Q: The target is peptide methionine sulfoxide reductase MsrA from Acinetobacter baumannii, and the binder is a 79-residue minibinder.

Target sequence: MQQALFGGGCFWCVEAVFLQIRGVEKVTSGYAGGHTTHPTYEQVCQGDTQHAEVVLIDFDEQQVTYSQLLDVFFATHDPTTLNRQGNDIGTQYRSVIYYFNEEQKQAAEHTIQTLKDDDLDIVTELSPAPTFYPAEDYHQNYYEKNPSQGYCNFAIPPKLLKLHSKFQHLMKN

Starting binder: QFLGLSEKQSAILAIMISFIDKAKSSKDEVSDEWIKETLKYAKSKDYSEEVYEYAKQMVKELDDPKIIKVLKKVIKILQ

Structure prediction before any mutation:
């Protein structure tokens, strides 16, 4: 069992994607990388904490590899827009990889370099994992609990269709 | 089946997945008749607008020409 820590826009969108992956045992939405301790959702949304919205992924490395999670991550958000994801503007929506060990750092560097070699202007932050602060319970599984929420309701289904089209071999079934 | 979706969203995505899977598994071009028959269910549930909008978006995001061709037919039929 290993952990991965990614930010790629609204953590509800990132959570929804990784919940579909075989070998992903738990996805926890939260905050990391800022200068405040125990931030609230409201504080992070004000945009002055420097925290990213992130997901902490508990995964079974015998069923899915960290490199496969990286491939899913980069395919399901825009890693080329500094401090934004689509219509979500702010440092909390930045593309970020927080690695827990040297193996994860090297895998992320390799994936990023491969994308840069394909002429993508990757702005993803790659940093050692800081303290992770879980979001409040009512933010966990928010998309499942609030399926009519406008932006997530529009943004999440295309990511899931892309997952099905390109990563069906990694999906729970 | 995708975790975290409503019953309606799951049904609409199942329709979209049937187009994707049919395109991927077919040796020949997917017939207009098959597409129209599959869309009867979408129309009976009043899902045509959502199917149309997702098809338009996926044509922009996917790279598989077999899938894109089927989705363009879906768009034309629902237009």
């Amino acid at each position: 069992m290993q952990q991965a820590l990614f930010g790629g826009g609204c953590f509800w969108c990132v959570e929804a994607v990784f919940l579909q992956i075989r070998g992903v045992e738990k996805v926890t939405s939260g905050y990391a990388g800022g200068h405040t301790t125990h931030p609230t959702y409201e504080q992070v949304c004000q945009g002055d904490t420097q925290h990213a919205e992130v997901v902490l992924i508990d995964f079974d490395e015998q069923q899915v590899t960290y490199s496969q999670l990286l491939d899913v991550f980069f395919a399901t958000h825009d890693p080329t827009t500094l401090n934004r994801q689509g219509n979500d503007i702010g440092t909390q929506y930045r593309s970020v990889i927080y690695y827990f060990n040297e193996e994860q750092k090297q895998a992320a560097e390799h994936t990023i370099q491969t994308l840069k070699d394909d002429d993508l202007d990757i702005v993803t932050e790659l940093s050692p994992a800081p303290t992770f602060y879980p979001a409040e319970d009512y933010h966990q599984n928010y998309y499942e609990k609030n399926p009519s929420q406008g932006y997530c309701n529009f943004a999440i289904p295309p990511k899931l269709l892309k997952l099905h089209s390109k990563f069906q071999h990694l999906m729970k079934n | 089946q995708f975790l975290g979706l409503s019953e309606k969203q799951s049904a609409i995505l199942a329709i979209m997945i049937s187009f994707i899977d049919k395109a991927k598994s077919s040796k020949d071009e997917v017939s207009d008749e098959w597409i129209k028959e599959t869309l009867k269910y979408a129309k009976s549930k009043d899902y045509s607008e959502e199917v149309y909008e997702y098809a338009k978006q996926m044509v922009k995001e996917l790279d598989d020409p077999k899938i894109i061709k089927v989705l363009k037919k879906v768009i034309k039929i629902l237009q």

How does this design sit?

A: All structures and effects on binding here are computed, reflecting a prediction model's judgment of the interface rather than measurements. The binder's opening loop lies across target Gln20, Tyr143, Pro147 and Leu160. Its first and third helices cover the target's helical stretch from Asn153 to Ser165, with binder Leu13, Met16 and Met58 gathered around target Leu161. Each mutant is compared with the template, meaning the best design so far.

Q: What does G4N+L62I do? Binder Gly4 grazes target Tyr143 and Glu144, while binder Leu62 rests on target Lys162.

A: It is predicted to be harmful, so the template stays. The asparagine hydrogen-bonds to target Glu144, but the isoleucine only brushes target Ser165, and binder Leu5 leaves target Leu160. Lost packing may outweigh the new bond, though neither swap can be singled out.

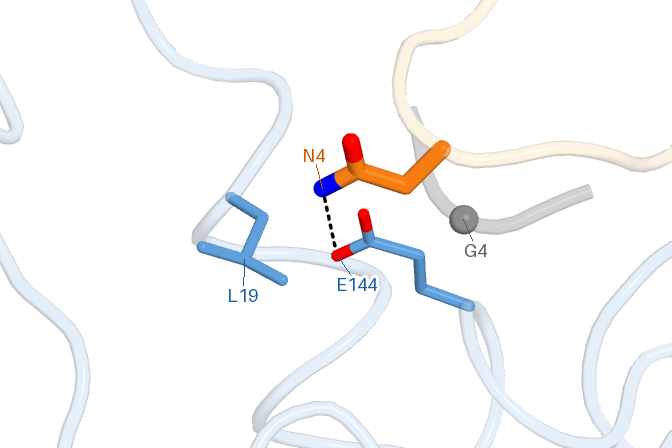
G4N near target Leu19 and Glu144, with the old side chain gray, the new one orange and target residues blue. Throughout, dashed lines are the polar contacts of just the one model drawn; the text goes by what most predictions agree on, which may be fewer bonds.

Q: And G4I alone, at that same lightly touching loop glycine?

A: This swap is predicted to be harmless but no gain, and is not kept. Isoleucine meets target Ala16, Tyr143 and Glu144, while binder Phe2 and Leu3 let go of target Gln20. The loop seems to trade one attachment for another.

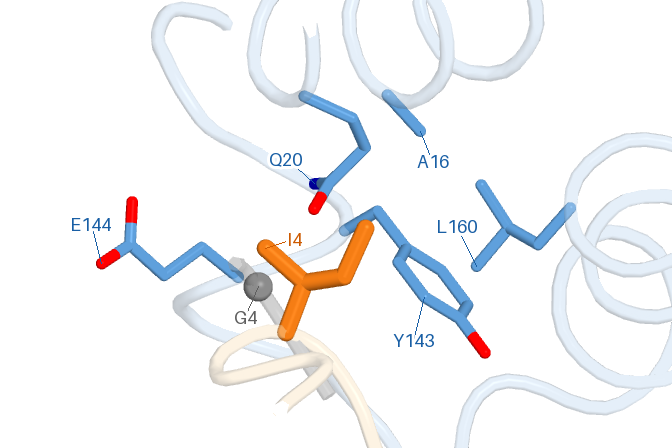
G4I with target Ala16, Gln20, Tyr143, Glu144 and Leu160.

Q: Binder Ser6 touches target Pro147, and binder Gln9, in the first helix, hydrogen-bonds to target Tyr143 and Asn153. How does S6W+Q9V fare?

A: The pair is predicted to be tolerated, leaving the template unchanged. Tryptophan covers target Pro147 and Ser148, and valine meets target Asn153 and Pro157. That packing may just offset losing the hydrogen bonds and the salt bridge from binder Asp63 to target Lys166.

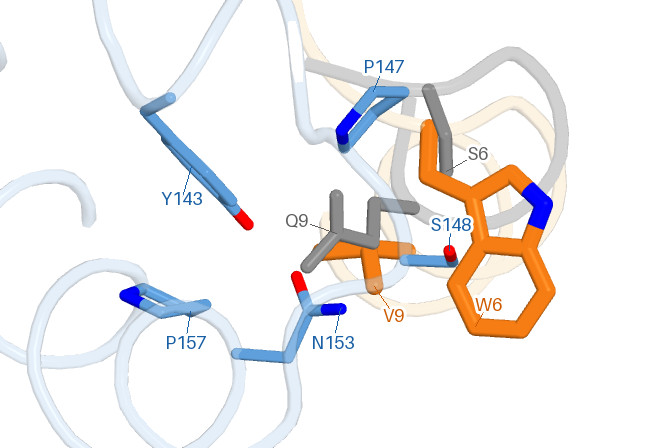
S6W+Q9V with target Tyr143, Pro147, Ser148, Asn153 and Pro157.

Q: What about S6Y+Q57I? It replaces the serine on target Pro147 and a third-helix glutamine lying against target Pro158.

A: This mutant is predicted to be helpful and becomes the template. Both new residues keep their proline partners, and binder Glu61 gains a salt bridge to target Lys162, although binder Gln9 loses its bond to target Asn153. More hydrophobic side chains plausibly suit the proline rings, but the credit cannot be divided.

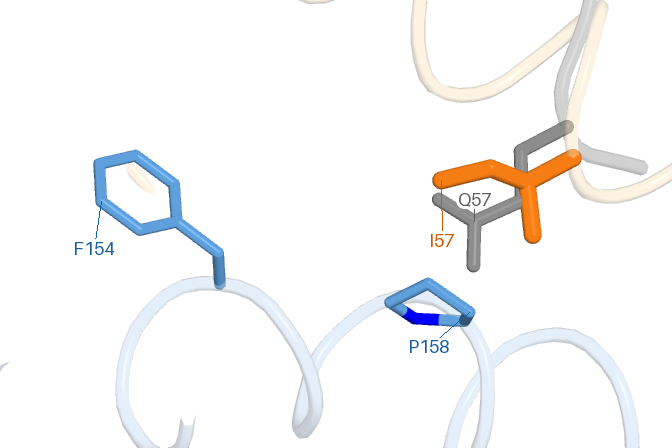
Q57I beside target Phe154 and Pro158.

Q: Binder Tyr6 now sits on target Pro147, and binder Leu62 on target Lys162 and Ser165. What happens with Y6L+L62T?

A: It is predicted to be severely damaging and is dropped. Binder Leu6 still reaches the proline, but the threonine has no lasting contact, and binder Met58 loses target Lys162. Poorer packing around that lysine is a likely cause, though either swap could contribute.

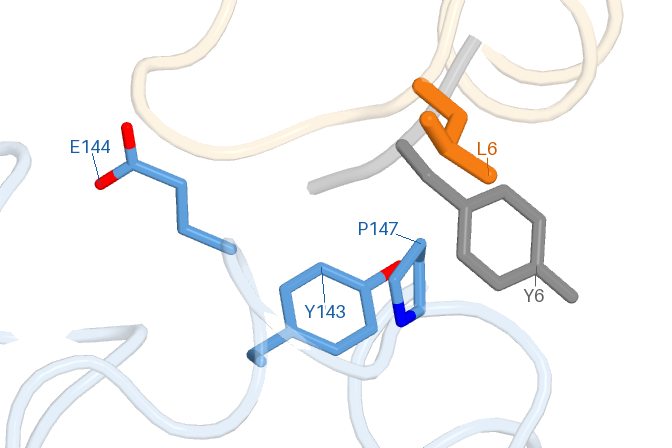
Y6L with target Tyr143, Glu144 and Pro147.

Q: Y6V+L13Y changes that same tyrosine along with binder Leu13, which nestles against target Pro157, Leu160 and Leu161. What follows?

A: The prediction is neutral, so the template holds. Binder Tyr13 keeps those partners, while the valine makes no stable contact. The binder shifts, moving its Phe2 from target Gln20, Leu160 and Met171 to target Tyr142, Tyr143 and Asn146. Repositioning may be how the larger ring fits.

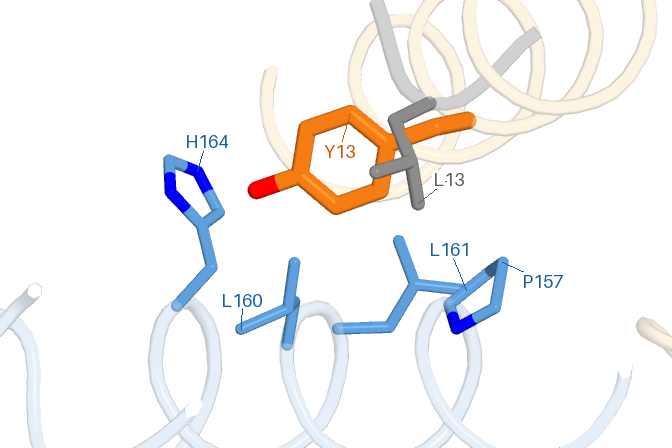
L13Y with target Pro157, Leu160, Leu161 and His164.

Q: What if the tyrosine on target Pro147 changes alone, as Y6P?

A: Proline is predicted to be advantageous and is carried forward. It contacts target Tyr143 as well as Pro147. Because proline restricts the backbone, it may also steady the loop leading into the first helix.

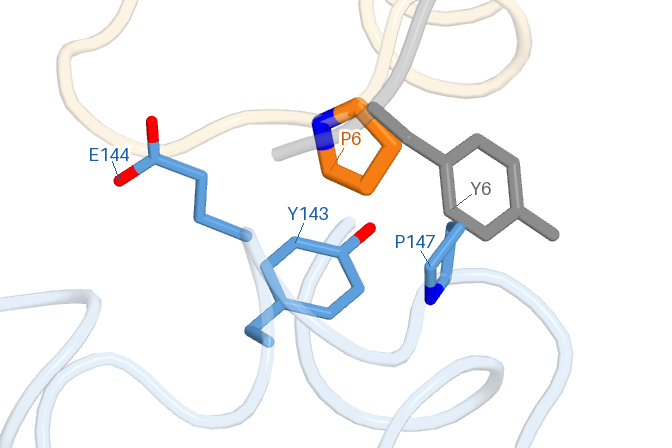
Y6P with target Tyr143, Glu144 and Pro147.

Q: Binder Lys24, in the first helix, only skims target His164, Ser165 and Gln168 in this template. How does K24L do?

A: The swap is predicted to be harmful, so lysine stays. Leucine finds no consistent partner, and binder Glu53 and Ile57 lose target Phe154, despite gains elsewhere, including at target Tyr142. A long, charged side chain probably suits this polar edge better.

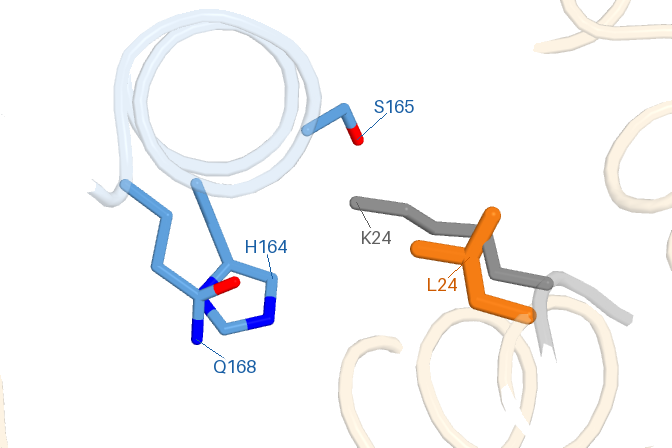
K24L with target His164, Ser165 and Gln168.

Q: And M58W+I67L? Binder Met58 lies among target Pro158, Leu161 and Lys162, and binder Ile67, in the fourth helix, just reaches target Ser165.

A: Together they are predicted to be very harmful, and neither is kept. Tryptophan retains only target Leu161, the new leucine has no steady partner, and binder Glu53 and Tyr54 come off target Phe154. A bulky ring may fit poorly where flexible methionine lay, although its effect is not isolated.

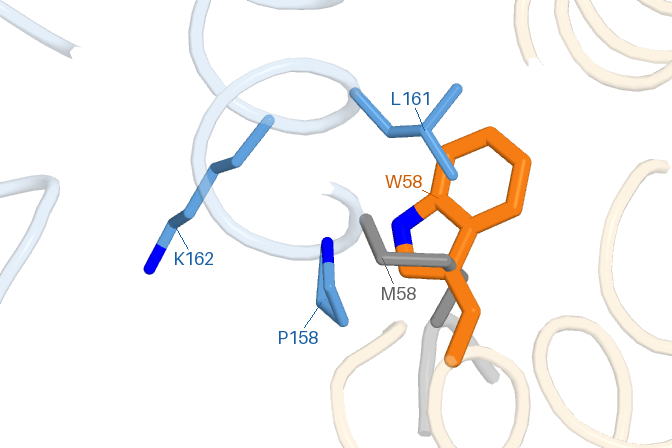
M58W with target Pro158, Leu161 and Lys162.

Q: Binder Leu5 contacts target Tyr143 and Leu160, and binder Ile57 contacts target Phe154 and Pro158. What does L5V+I57R bring?

A: It is predicted to be advantageous, and both swaps join the template. Arginine keeps the isoleucine's partners and hydrogen-bonds to the backbone of target Phe154, while binder Tyr54 bonds to the backbone of target Asn153. Valine holds only target Tyr143. The new bonds may outweigh some lost packing, but the gain belongs to the pair.

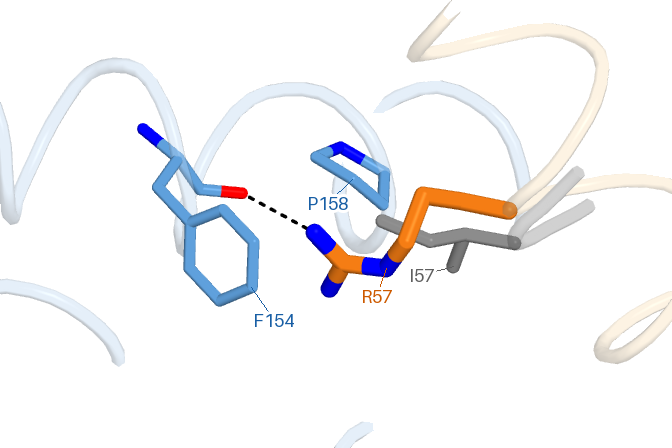
I57R beside target Phe154 and Pro158.

Q: How about P6S+L62I? The binder's proline touches target Tyr143 and Pro147, and its leucine touches target Lys162 and Ser165.

A: This mutant is predicted to be harmless, without displacing the template. Serine merely grazes target Pro147, and isoleucine target Ser165. The contacts do not explain why thinner packing costs so little.

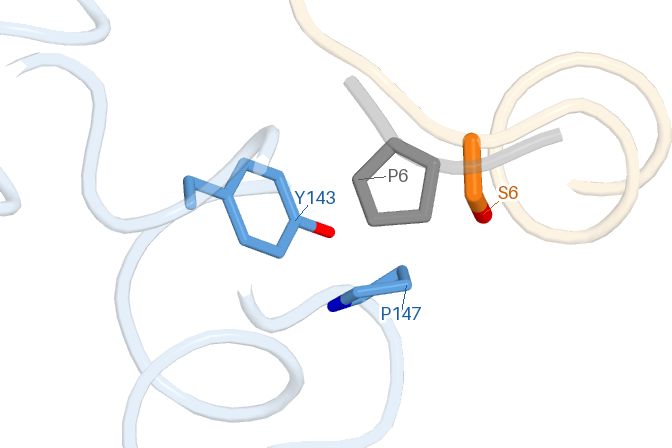
P6S with target Tyr143 and Pro147.

Q: Besides bonding to the backbone of target Asn153, binder Tyr54 leans on target Pro157 and Pro158. What does Y54I do?

A: It is predicted to be damaging, so tyrosine remains. Isoleucine scarcely reaches target Pro157 and Leu161. Shorter and lacking a hydroxyl, it probably cannot replace either the ring packing or the hydrogen bond.

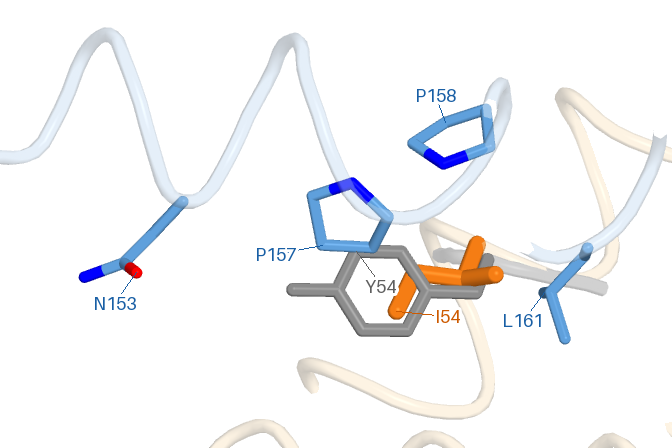
Y54I with target Asn153, Pro157, Pro158 and Leu161.

Q: Binder Leu3 touches target Lys172 and bonds through its backbone to target Gln20. What of L3N+L62H, which also replaces the leucine on target Lys162 and Ser165?

A: The pair is predicted to be slightly harmful and is set aside. Asparagine keeps the backbone bond and adds one to the backbone of target Leu19, but loses target Lys172. Histidine keeps both partners and hydrogen-bonds to target Ser165. Binder Met58, however, slips off target Pro158 and Lys162, which may tip the balance.

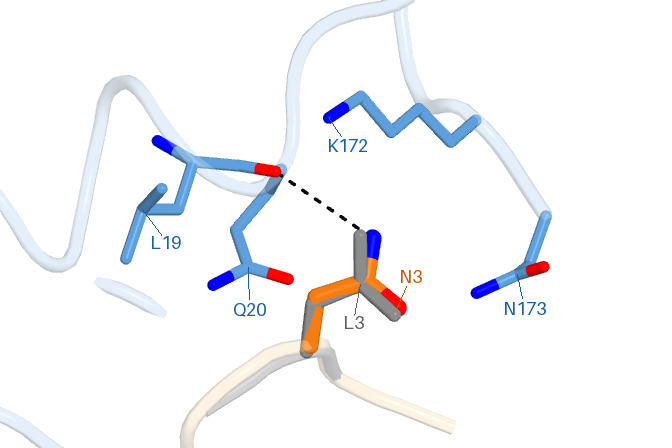
L3N with target Leu19, Gln20, Lys172 and Asn173.

Q: And D21E+R57Q? Binder Asp21 hydrogen-bonds to target His164, while binder Arg57 lies on target Phe154 and Pro158, bonding to the former's backbone.

A: These swaps are predicted to be tolerated, with no gain to carry forward. Glutamate preserves the histidine bond, and glutamine keeps the packing without the backbone bond. Binder Lys24 loses a bond to target Ser165, while binder Leu13 regains target Leu160. The arginine's hydrogen bond thus appears dispensable here.

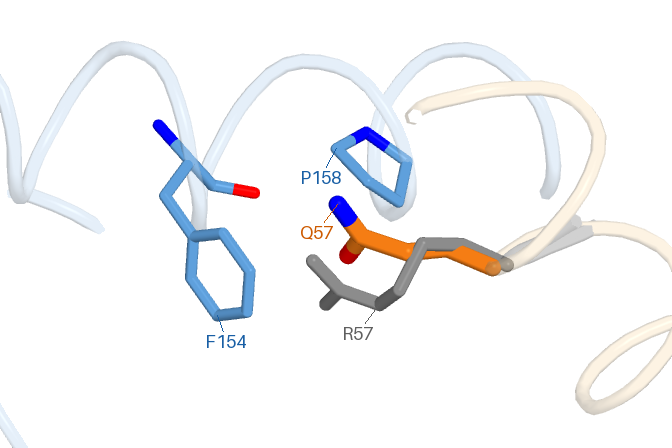
R57Q beside target Phe154 and Pro158.

Q: Which design comes out best overall?

A: The template carrying L5V+S6P+Q57R relative to the start. Its predicted interface is far better than the original and is modelled with confidence.

Final binder: QFLGVPEKQSAILAIMISFIDKAKSSKDEVSDEWIKETLKYAKSKDYSEEVYEYAKRMVKELDDPKIIKVLKKVIKILQ

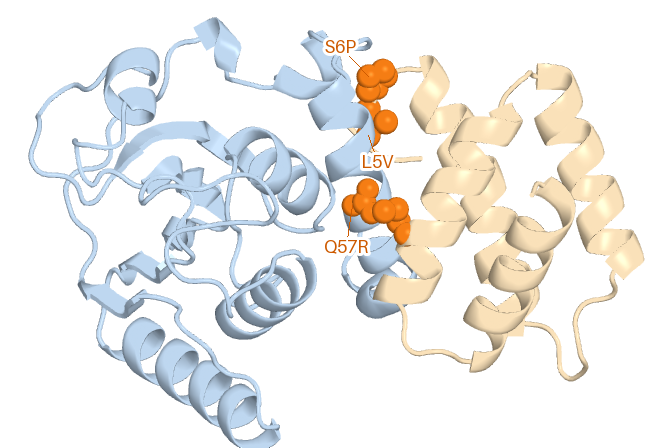
The whole final complex, with the target pale blue, the binder pale orange and the side chains changed by L5V+S6P+Q57R as orange spheres.

Q: So what does this target want from a binder?

A: The predictions favor a hydrophobic center, with binder Leu13, Met16, Ile20 and Met58 around target Leu161. Beside it, they favor tyrosine at binder position 54, covering target Pro157 and Pro158 while bonding to the backbone, and a side chain such as arginine or glutamine at 57, lying along target Phe154.

In the binder's opening loop, Phe2 covers target Leu160 and Met171. Proline is preferred to tyrosine at position 6, though that site accepts several residues. The rim appears to suit polar partners: an acid at binder position 21 for target His164, lysine at 24 near target Ser165, and acids at 61 and 63 for target Lys162 and Lys166.

The clearest swaps to avoid are Y54I and K24L, each predicted to be harmful alone. Tryptophan at binder position 58 and polar residues at 62 also look risky, but that evidence comes only from paired swaps. Added hydrogen bonds are not reliably favored when existing packing is lost.